User: Which surface of the target does this binder cover? The target is an SRPBCC family protein from Microbacteriaceae, possibly just one domain, and the binder is a nanobody.

Target: MHTAERRIAVSPAVVVRVLSDARSLAAWNPALGPIRPADARVVVGRPYRTVIRGFLPAVVTFTRVDETAVEYRLEGAGAQETGRWLIDRTADGASVVTHAFEHAGALLVVFRRAFVLVADWRLERLDHEARALVA

Starting nanobody: QVQLVESGGGLVQPGGSLRLSCAASGFTFSDYEMNWYRQVPGQGLEWVTSIDIDGDTYYADSVKGRFTVSRDNPKSTVSLQMNSLKPEDTGVYYCMAENEDDDDDKHWGQGTQVTVSS

Predicted structure:
């Protein structure tokens, strides 16, 4: 389990909009290639097709999308990532976002140490993209 | 004018079968991904199945193994064979045509009612 937390100076609605826009997922998460279909708001349960690092076919499926949580499953190449973004509203209307994810599959388990900073890095990129959306 | 017309809905007992059709006109059918959605009363739209321009099919977990989507490009139709129907399959079924690369290029039919009840 990898986990990190970050305050992002935008509302939960803006955070969810960035997390759930299939057209822009590759823009802030560079491990992913273009997403198809290119829905402006992802539909829970619908498979979204992509290519990891330009060559590994993968599918992302969202299992929950609302202002308090975005949850997903990423599957490809005999490996699985299950993750979530938990979104808390602060008193001043900003967001505190907790990102957690875990891997299954023998190869990913062996490389657990390579993912130690990935949750923090994803939150940093999400923060940048979300603030750019409202600027 | 783009038009999608669903047909084949009706009342069926649990365990029964129905075949829905969607007739399309006003666009180049073979360039579009075809989709089925359903609306259960009191809930939002649920994605059911898709068939893309290459003929690859995708199904919601709740319908896998029971539903089969197909398309006939020369006739501009998409069909949904629904087997082993359950009461939770009850709803209004909508056909939707889209360009996978353009969220703004989506066209909806008016829907057909499917009721699964004793």
């Amino acid at each position: 389990m990898h986990t990190a937390e970050r305050r992002i100076a935008v509302s939960p609605a803006v955070v969810v909009r960035v997390l759930s826009d299939a057209r822009s997922l590759a823009a802030w998460n560079p491990a992913l290639g273009p997403i198809r279909p290119a829905d402006a708001r992802v539909v829970v349960g619908r498979p979204y097709r992509t290519v990891i690092r330009g060559f590994l076919p993968a599918v992302v499926t969202f299992t929950r999308v609302d202002e308090t949580a975005v949850e997903y499953r990423l599957e490809g190449a005999g490996a699985q990532e299950t993750g979530r973004w938990l979104i808390d509203r602060t008193a001043d209307g900003a967001s505190v976002v907790t990102h957690a994810f875990e891997h299954a599959g023998a190869l990913l388990v062996v490389f657990r140490r390579a993912f130690v900073l990935v949750a923090d890095w994803r939150l940093e990129r999400l923060d940048h993209e979300a603030r750019a959306l409202v600027a | 004018q783009v038009q999608l017309v669903e047909s084949g809905g009706g009342l069926v007992q649990p365990g029964g079968s129905l075949r829905l059709s969607c007739a399309a006109s006003g666009f180049t059918f073979s360039d579009y991904e075809m989709n089925w959605y359903r609306q259960v009363p009191g809930q939002g739209l649920e994605w059911v199945t898709s068939i893309d321009i290459d003929g690859d099919t995708y199904y919601a977990d709740s319908v896998k193994g029971r539903f089969t989507v197909s398309r006939d490009n020369p006739k501009s139709t998409v069909s949904l064979q629904m087997n082993s129907l359950k009461p939770e399959d009850t709803g209004v079924y909508y056909c939707m045509a889209e360009n996978e690369d353009d969220d703004d290029d989506k066209h909806w039919g008016q829907g057909t009612q499917v009721t699964v009840s004793s």

Model: It covers a loop running from the target's Arg36 through Pro37, Ala38, Asp39 and Ala40 to Gly45, Arg46 and Pro47, plus Arg49 on the adjoining strand. Three arginines make the patch largely positive. Numbering is sequential along each chain, without an antibody scheme. All structures and binding effects here are computed predictions, not measurements.

User: What is the expected outcome of changing the binder's glutamate 100 to asparagine and lysine 106 to tyrosine?

Model: Probably much diminished binding, with no reliable pose. In the starting design, these CDR3 residues form salt bridges: Glu100 with the target's Arg49, and Lys106 with its Asp39. Neutral replacements can form neither, though this mutant cannot show which loss matters.

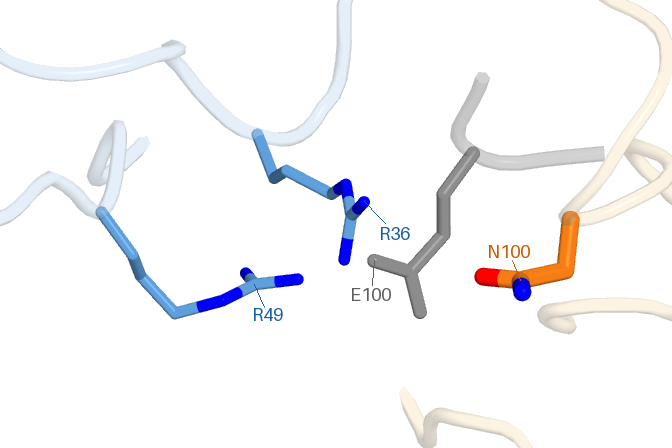
Glutamate 100 to asparagine is overlaid on the starting pose near Arg36 and Arg49, with the old side chain gray, the new one orange and target residues blue. Each close-up shows one of several predicted models, with close polar atoms joined by dashes; the text goes by what most predictions agree on, which may be fewer bonds.

User: Is glutamate 98 to aspartate, with aspartate 101 to glutamate and lysine 106 to glutamine, an improvement or a regression?

Model: A large predicted regression, again without a dependable pose. The three original residues pair with the target's Arg46, Arg36 and Asp39, respectively. Two acids change length and the lysine's charge disappears, so all three salt bridges may suffer.

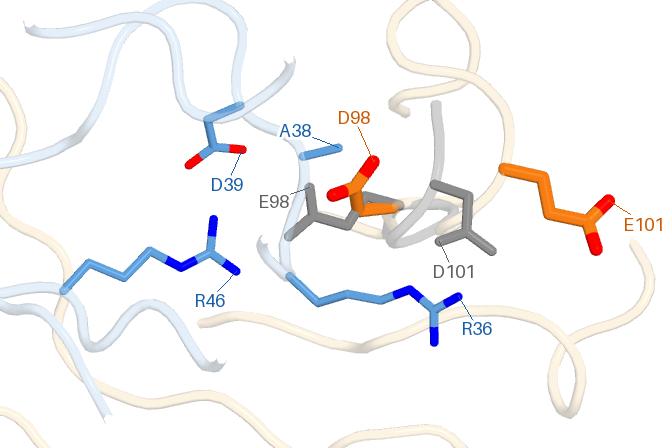
Glutamate 98 to aspartate and aspartate 101 to glutamate are overlaid on the starting pose near target Arg36, Asp39 and Arg46.

User: Is glutamate 33 to tryptophan plus aspartate 101 to histidine a gain or a loss?

Model: Seemingly a loss of predicted binding. In CDR1, Glu33 gives up its salt bridge to the target's Arg46, while Trp33 lies against target Arg36, Pro37 and Arg49. His101 hydrogen-bonds to Arg36 in place of a salt bridge. The binder's Asp52 and Asp54 now pair with Arg49, apparently without making up the difference.

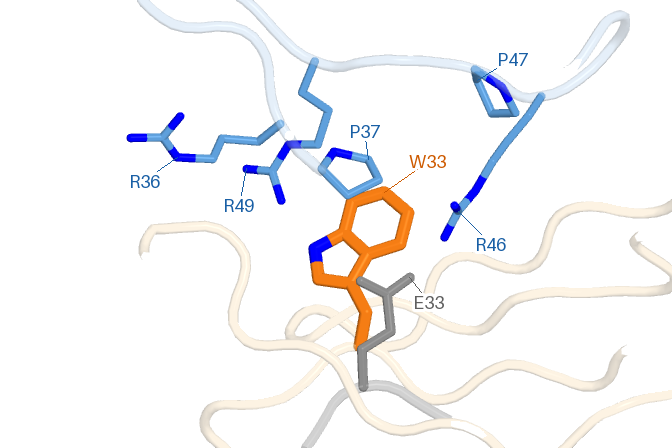
Glutamate 33 to tryptophan is shown with target Arg36, Pro37, Arg46 and Arg49.

User: What do glutamate 98 to glutamine and glutamate 100 to alanine do to affinity?

Model: They raise predicted affinity, and this mutant becomes the working design. Glu98 pairs with the target's Arg46 but sits near its Asp39, another negative charge. Neutral Gln98 hydrogen-bonds to both, plausibly relieving repulsion. Ala100 loses the salt bridge to target Arg49, keeps the backbone hydrogen bond with Ala38, and rests against Arg36 and Pro37. Neither substitution can be credited alone.

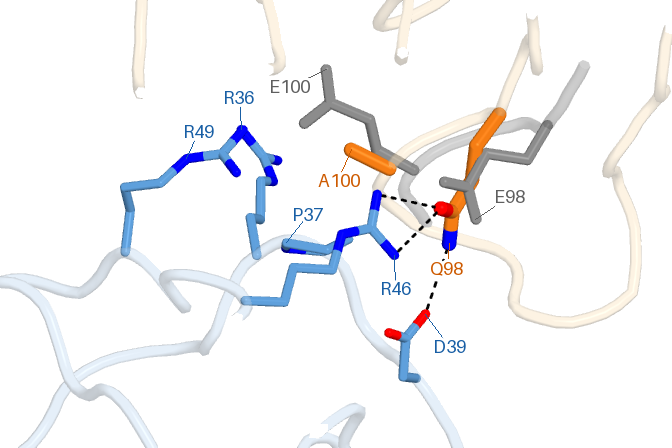
Glutamate 98 to glutamine and glutamate 100 to alanine are shown with target Pro37, Asp39, Arg46 and Arg49.

User: What should I expect from tyrosine 58 to tryptophan, aspartate 101 to tyrosine and aspartate 103 to glutamate?

Model: Probably far weaker binding, and no clear placement on the target. In the working design, Tyr58 of CDR2 covers the target's Pro47 and Arg49, Asp101 pairs with its Arg36, and Asp103 hydrogen-bonds to its Ala40 backbone. All three side chains grow and one charge vanishes, leaving several possible causes.

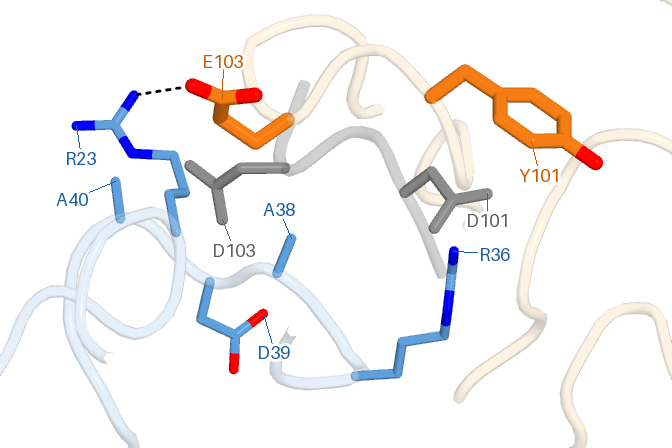
Aspartate 101 to tyrosine and aspartate 103 to glutamate are shown with target Arg36, Asp39 and Ala40.

User: Does glutamate 33 to aspartate with aspartate 52 to glutamine improve on the working design?

Model: It is predicted to be a large regression, with no trustworthy pose. Glu33 now bridges both Arg46 and Arg49 of the target, whereas Asp52 only grazes Arg49. I suspect the shorter Asp33 cannot reach both arginines.

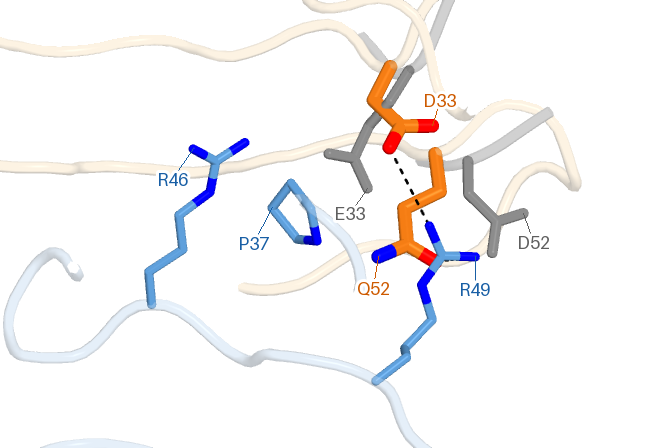
Glutamate 33 to aspartate and aspartate 52 to glutamine are shown with target Arg46 and Arg49.

User: Is aspartate 101 to glutamate, by itself, a gain or a loss?

Model: A loss, in the prediction. Asp101 forms a salt bridge with the target's Arg36, but Glu101 holds no lasting contact. The binder's Ala100 also loses its backbone hydrogen bond to target Ala38. The charge is unchanged, so the extra carbon seems to upset the loop's fit.

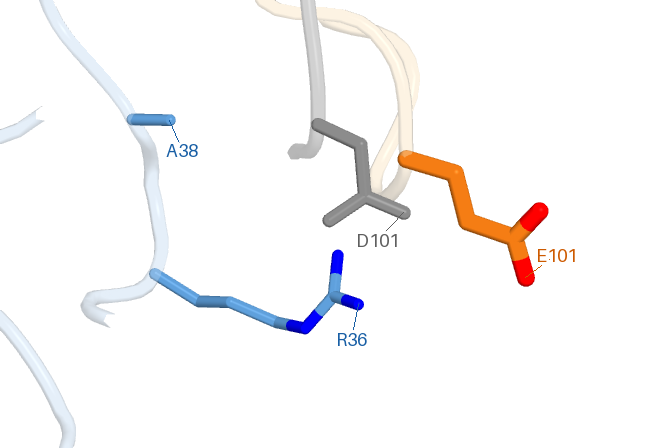
Aspartate 101 to glutamate is shown with target Arg36 and Ala38.

User: How does affinity respond to tyrosine 58 to serine, methionine 96 to phenylalanine and aspartate 101 to glutamate?

Model: Predicted affinity falls sharply, and the pose is uncertain. Serine removes the ring covering the target's Pro47 and Arg49, while phenylalanine adds bulk where Met96 just brushes its Arg46. Glu101 is already unfavorable alone, so the others' shares are unclear.

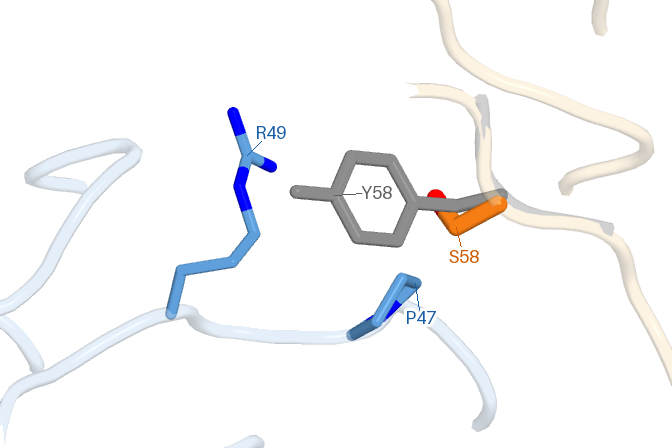
Tyrosine 58 to serine is overlaid on the working design's pose near target Pro47 and Arg49.

User: What is the likely result of lysine 106 to methionine?

Model: Probably greatly diminished binding, with no convincing pose. Methionine is similarly long but cannot replace the lysine's salt bridge to the target's Asp39. This single substitution suggests that the charge matters, which also fits the mutants carrying Tyr106 and Gln106.

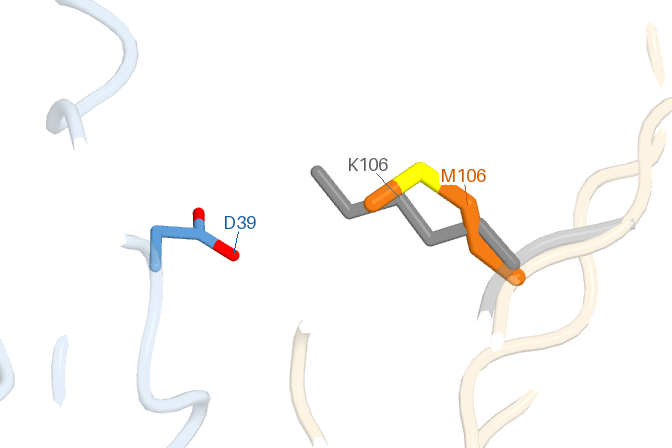
Lysine 106 to methionine is overlaid on the working design's pose near target Asp39.

User: Is glutamate 33 to aspartate with tyrosine 58 to tryptophan a step forward or back?

Model: A long step back in predicted binding, and the complex is poorly defined. Shortening Glu33 again threatens its bridges to the target's Arg46 and Arg49, while the ring over target Pro47 grows. Both substitutions have appeared only in combinations, so neither is isolated.

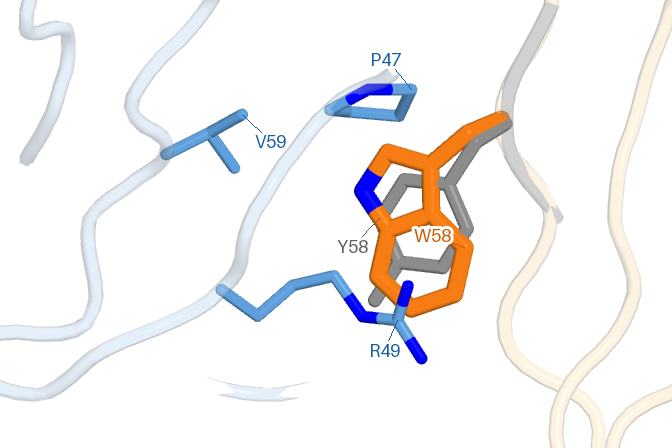
Tyrosine 58 to tryptophan is overlaid on the working design's pose near target Pro47, Arg49 and Val59.

User: Does aspartate 103 to glutamate alone gain or lose?

Model: It seems to lose predicted affinity. Asp103 nestles against the target's Asp39 and Ala40, hydrogen-bonding to the latter's backbone. Glu103 drops that bond and reaches a new salt bridge with target Arg23. The close fit appears more valuable, despite the like charge beside it.

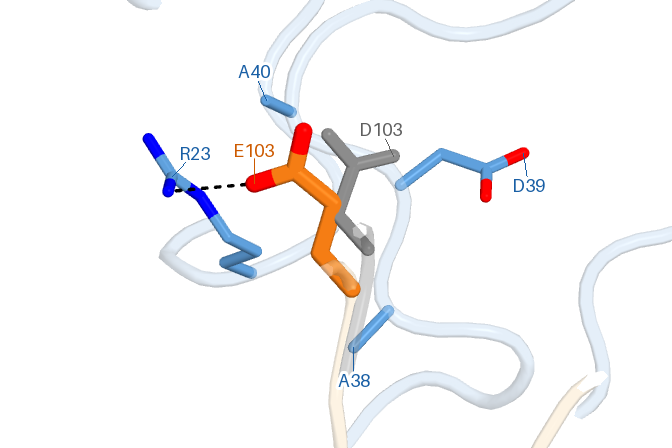
Aspartate 103 to glutamate is shown with target Arg23, Asp39 and Ala40.

User: What does glutamine 98 to asparagine do to affinity?

Model: It reduces predicted affinity. Gln98 hydrogen-bonds to both Asp39 and Arg46 of the target, while Asn98 keeps only Arg46. The same amide, one carbon shorter, apparently cannot span the two.

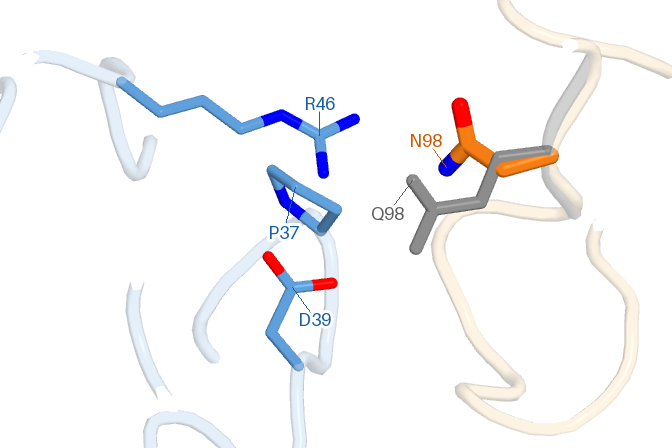
Glutamine 98 to asparagine is shown with target Asp39 and Arg46.

User: What outcome is expected for tyrosine 58 to phenylalanine?

Model: Probably unchanged binding, so Tyr58 stays. Either ring lies on the target's Pro47 and Arg49, suggesting that the hydroxyl adds little. Flat aromatic faces generally suit proline rings and arginine side chains.

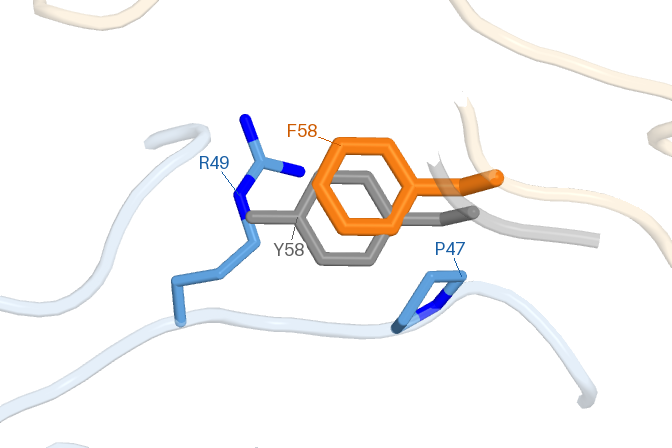
Tyrosine 58 to phenylalanine is shown with target Pro47 and Arg49.

User: Is tyrosine 58 to aspartate, with alanine 100 to valine and aspartate 101 to arginine, an improvement or a regression?

Model: A severe predicted regression, with no credible pose. Asp58 removes the ring over the target's Pro47, Val100 adds bulk where alanine meets its Pro37, and Arg101 puts a positive charge where an acid pairs with its Arg36. Any of these could contribute.

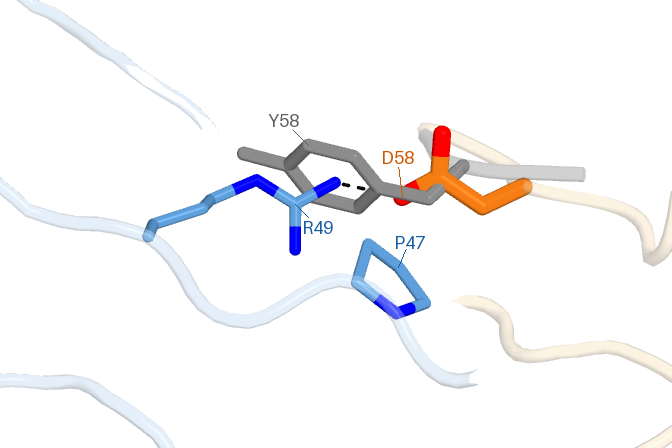
Tyrosine 58 to aspartate is shown with target Pro47 and Arg49.

User: Would you call glutamate 33 to lysine a gain or a loss?

Model: A heavy predicted loss, with no settled binding position. The acid bridging the target's Arg46 and Arg49 becomes a base, probably turning attraction into repulsion.

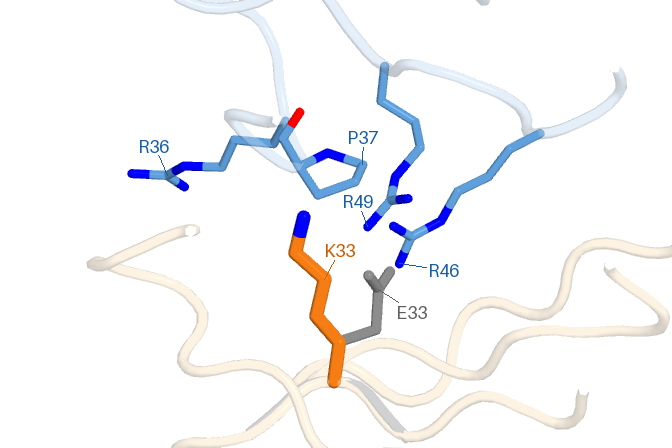
Glutamate 33 to lysine is overlaid on the working design's pose near target Arg46 and Arg49.

User: What do aspartate 52 to glutamine, tyrosine 58 to tryptophan and methionine 96 to valine do to affinity?

Model: They raise it in the prediction, giving a new working design. Gln52 leans on the target's Arg49, which Asp52 hardly reaches. Trp58 keeps target Pro47 and Arg49 and extends to Val59. Val96 gives up methionine's faint contact with target Arg46. The binder's Tyr37 also meets target Val43, and its Ser50 gains a hydrogen bond to Arg46 as Gln98 loses one.

Broader packing may explain the gain, but the credit belongs to the set. It also suggests that the earlier setbacks involving Gln52 or Trp58 stem from the accompanying substitutions.

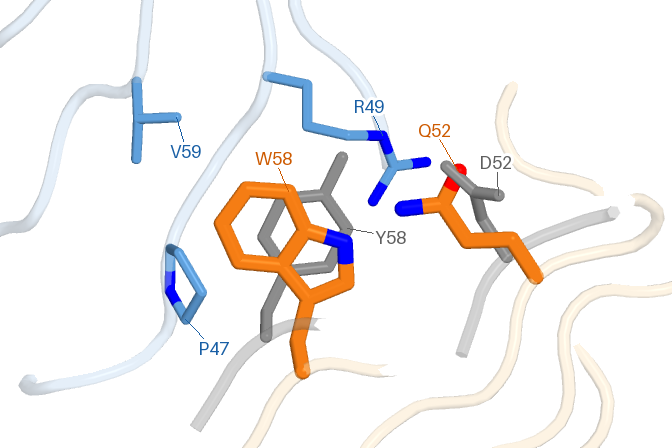
Aspartate 52 to glutamine and tyrosine 58 to tryptophan are shown with target Pro47, Arg49 and Val59.

User: What is the expected effect of isoleucine 53 to glutamate?

Model: Probably improved binding, and the working design takes on Glu53. Ile53 in CDR2 makes no consistent contact, whereas glutamate forms a salt bridge with the target's Arg36, the likely source of the gain. The binder's Gln98 also recovers its hydrogen bond to target Arg46 as Ser50 releases it.

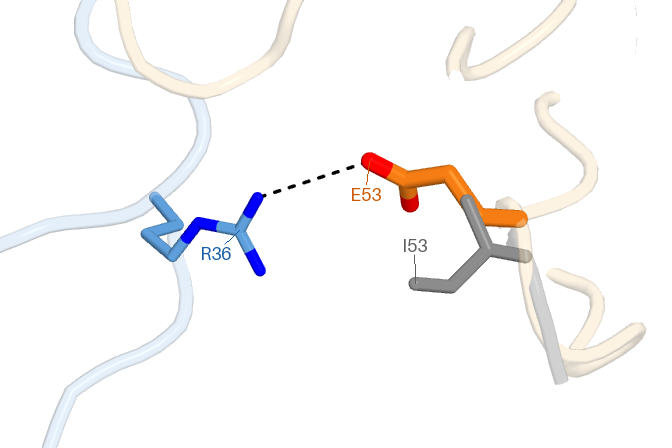
Isoleucine 53 to glutamate is shown with target Arg36.

User: Is tryptophan 58 to phenylalanine plus aspartate 101 to asparagine an improvement or a regression?

Model: A large predicted regression. Phe58 keeps the target's Pro47 but loses its Arg49 and Val59. Asn101 offers target Arg36 a hydrogen bond instead of a salt bridge. The binder's Tyr37 and Gln98 lose hydrogen bonds to target Arg46, though Ser50 gains one. Phenylalanine matches tyrosine earlier, but that comparison does not show whether it can replace tryptophan here, so the blame cannot be divided.

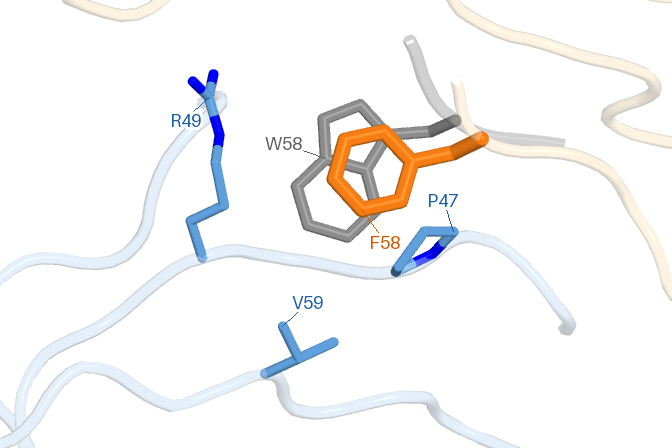
Tryptophan 58 to phenylalanine is shown with target Pro47, Arg49 and Val59.

User: Which design is best overall, and what does this target want?

Model: The best carries Gln52, Glu53, Trp58, Val96, Gln98 and Ala100. It is predicted to bind far better than the start, with a confidently modelled interface.

Final nanobody: QVQLVESGGGLVQPGGSLRLSCAASGFTFSDYEMNWYRQVPGQGLEWVTSIQEDGDTWYADSVKGRFTVSRDNPKSTVSLQMNSLKPEDTGVYYCVAQNADDDDDKHWGQGTQVTVSS

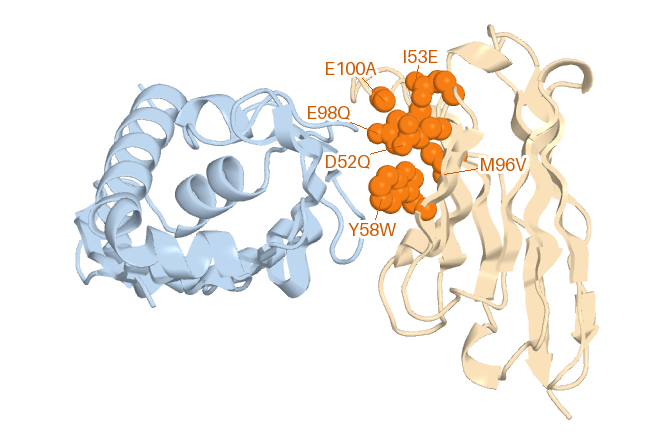
The final complex is shown with the target pale blue, the binder pale orange and the side chains that differ from the start as orange spheres.

The predictions favor charges placed with the right reach: binder Glu33 between target Arg46 and Arg49, Glu53 and Asp101 at target Arg36, and Lys106 at target Asp39. Between the target's opposite charges, Asp39 and Arg46, they favor a long neutral amide, Gln98. The short Ala100 and Asp103 fit against the target's loop.

For packing, they favor an aromatic ring at binder position 58 over target Pro47 and Arg49, with tryptophan best in the company of Gln52 and Val96. The binder's Asn35, Tyr37 and Trp47 also contact the target around Arg46, but remain untested.

The predictions argue against reversing the charge at binder position 33, neutralizing 106, lengthening the acids at 101 or 103, and shortening the amide at 98. Shortening Glu33 or removing the ring at 58 also looks risky, though that evidence comes only from combined substitutions.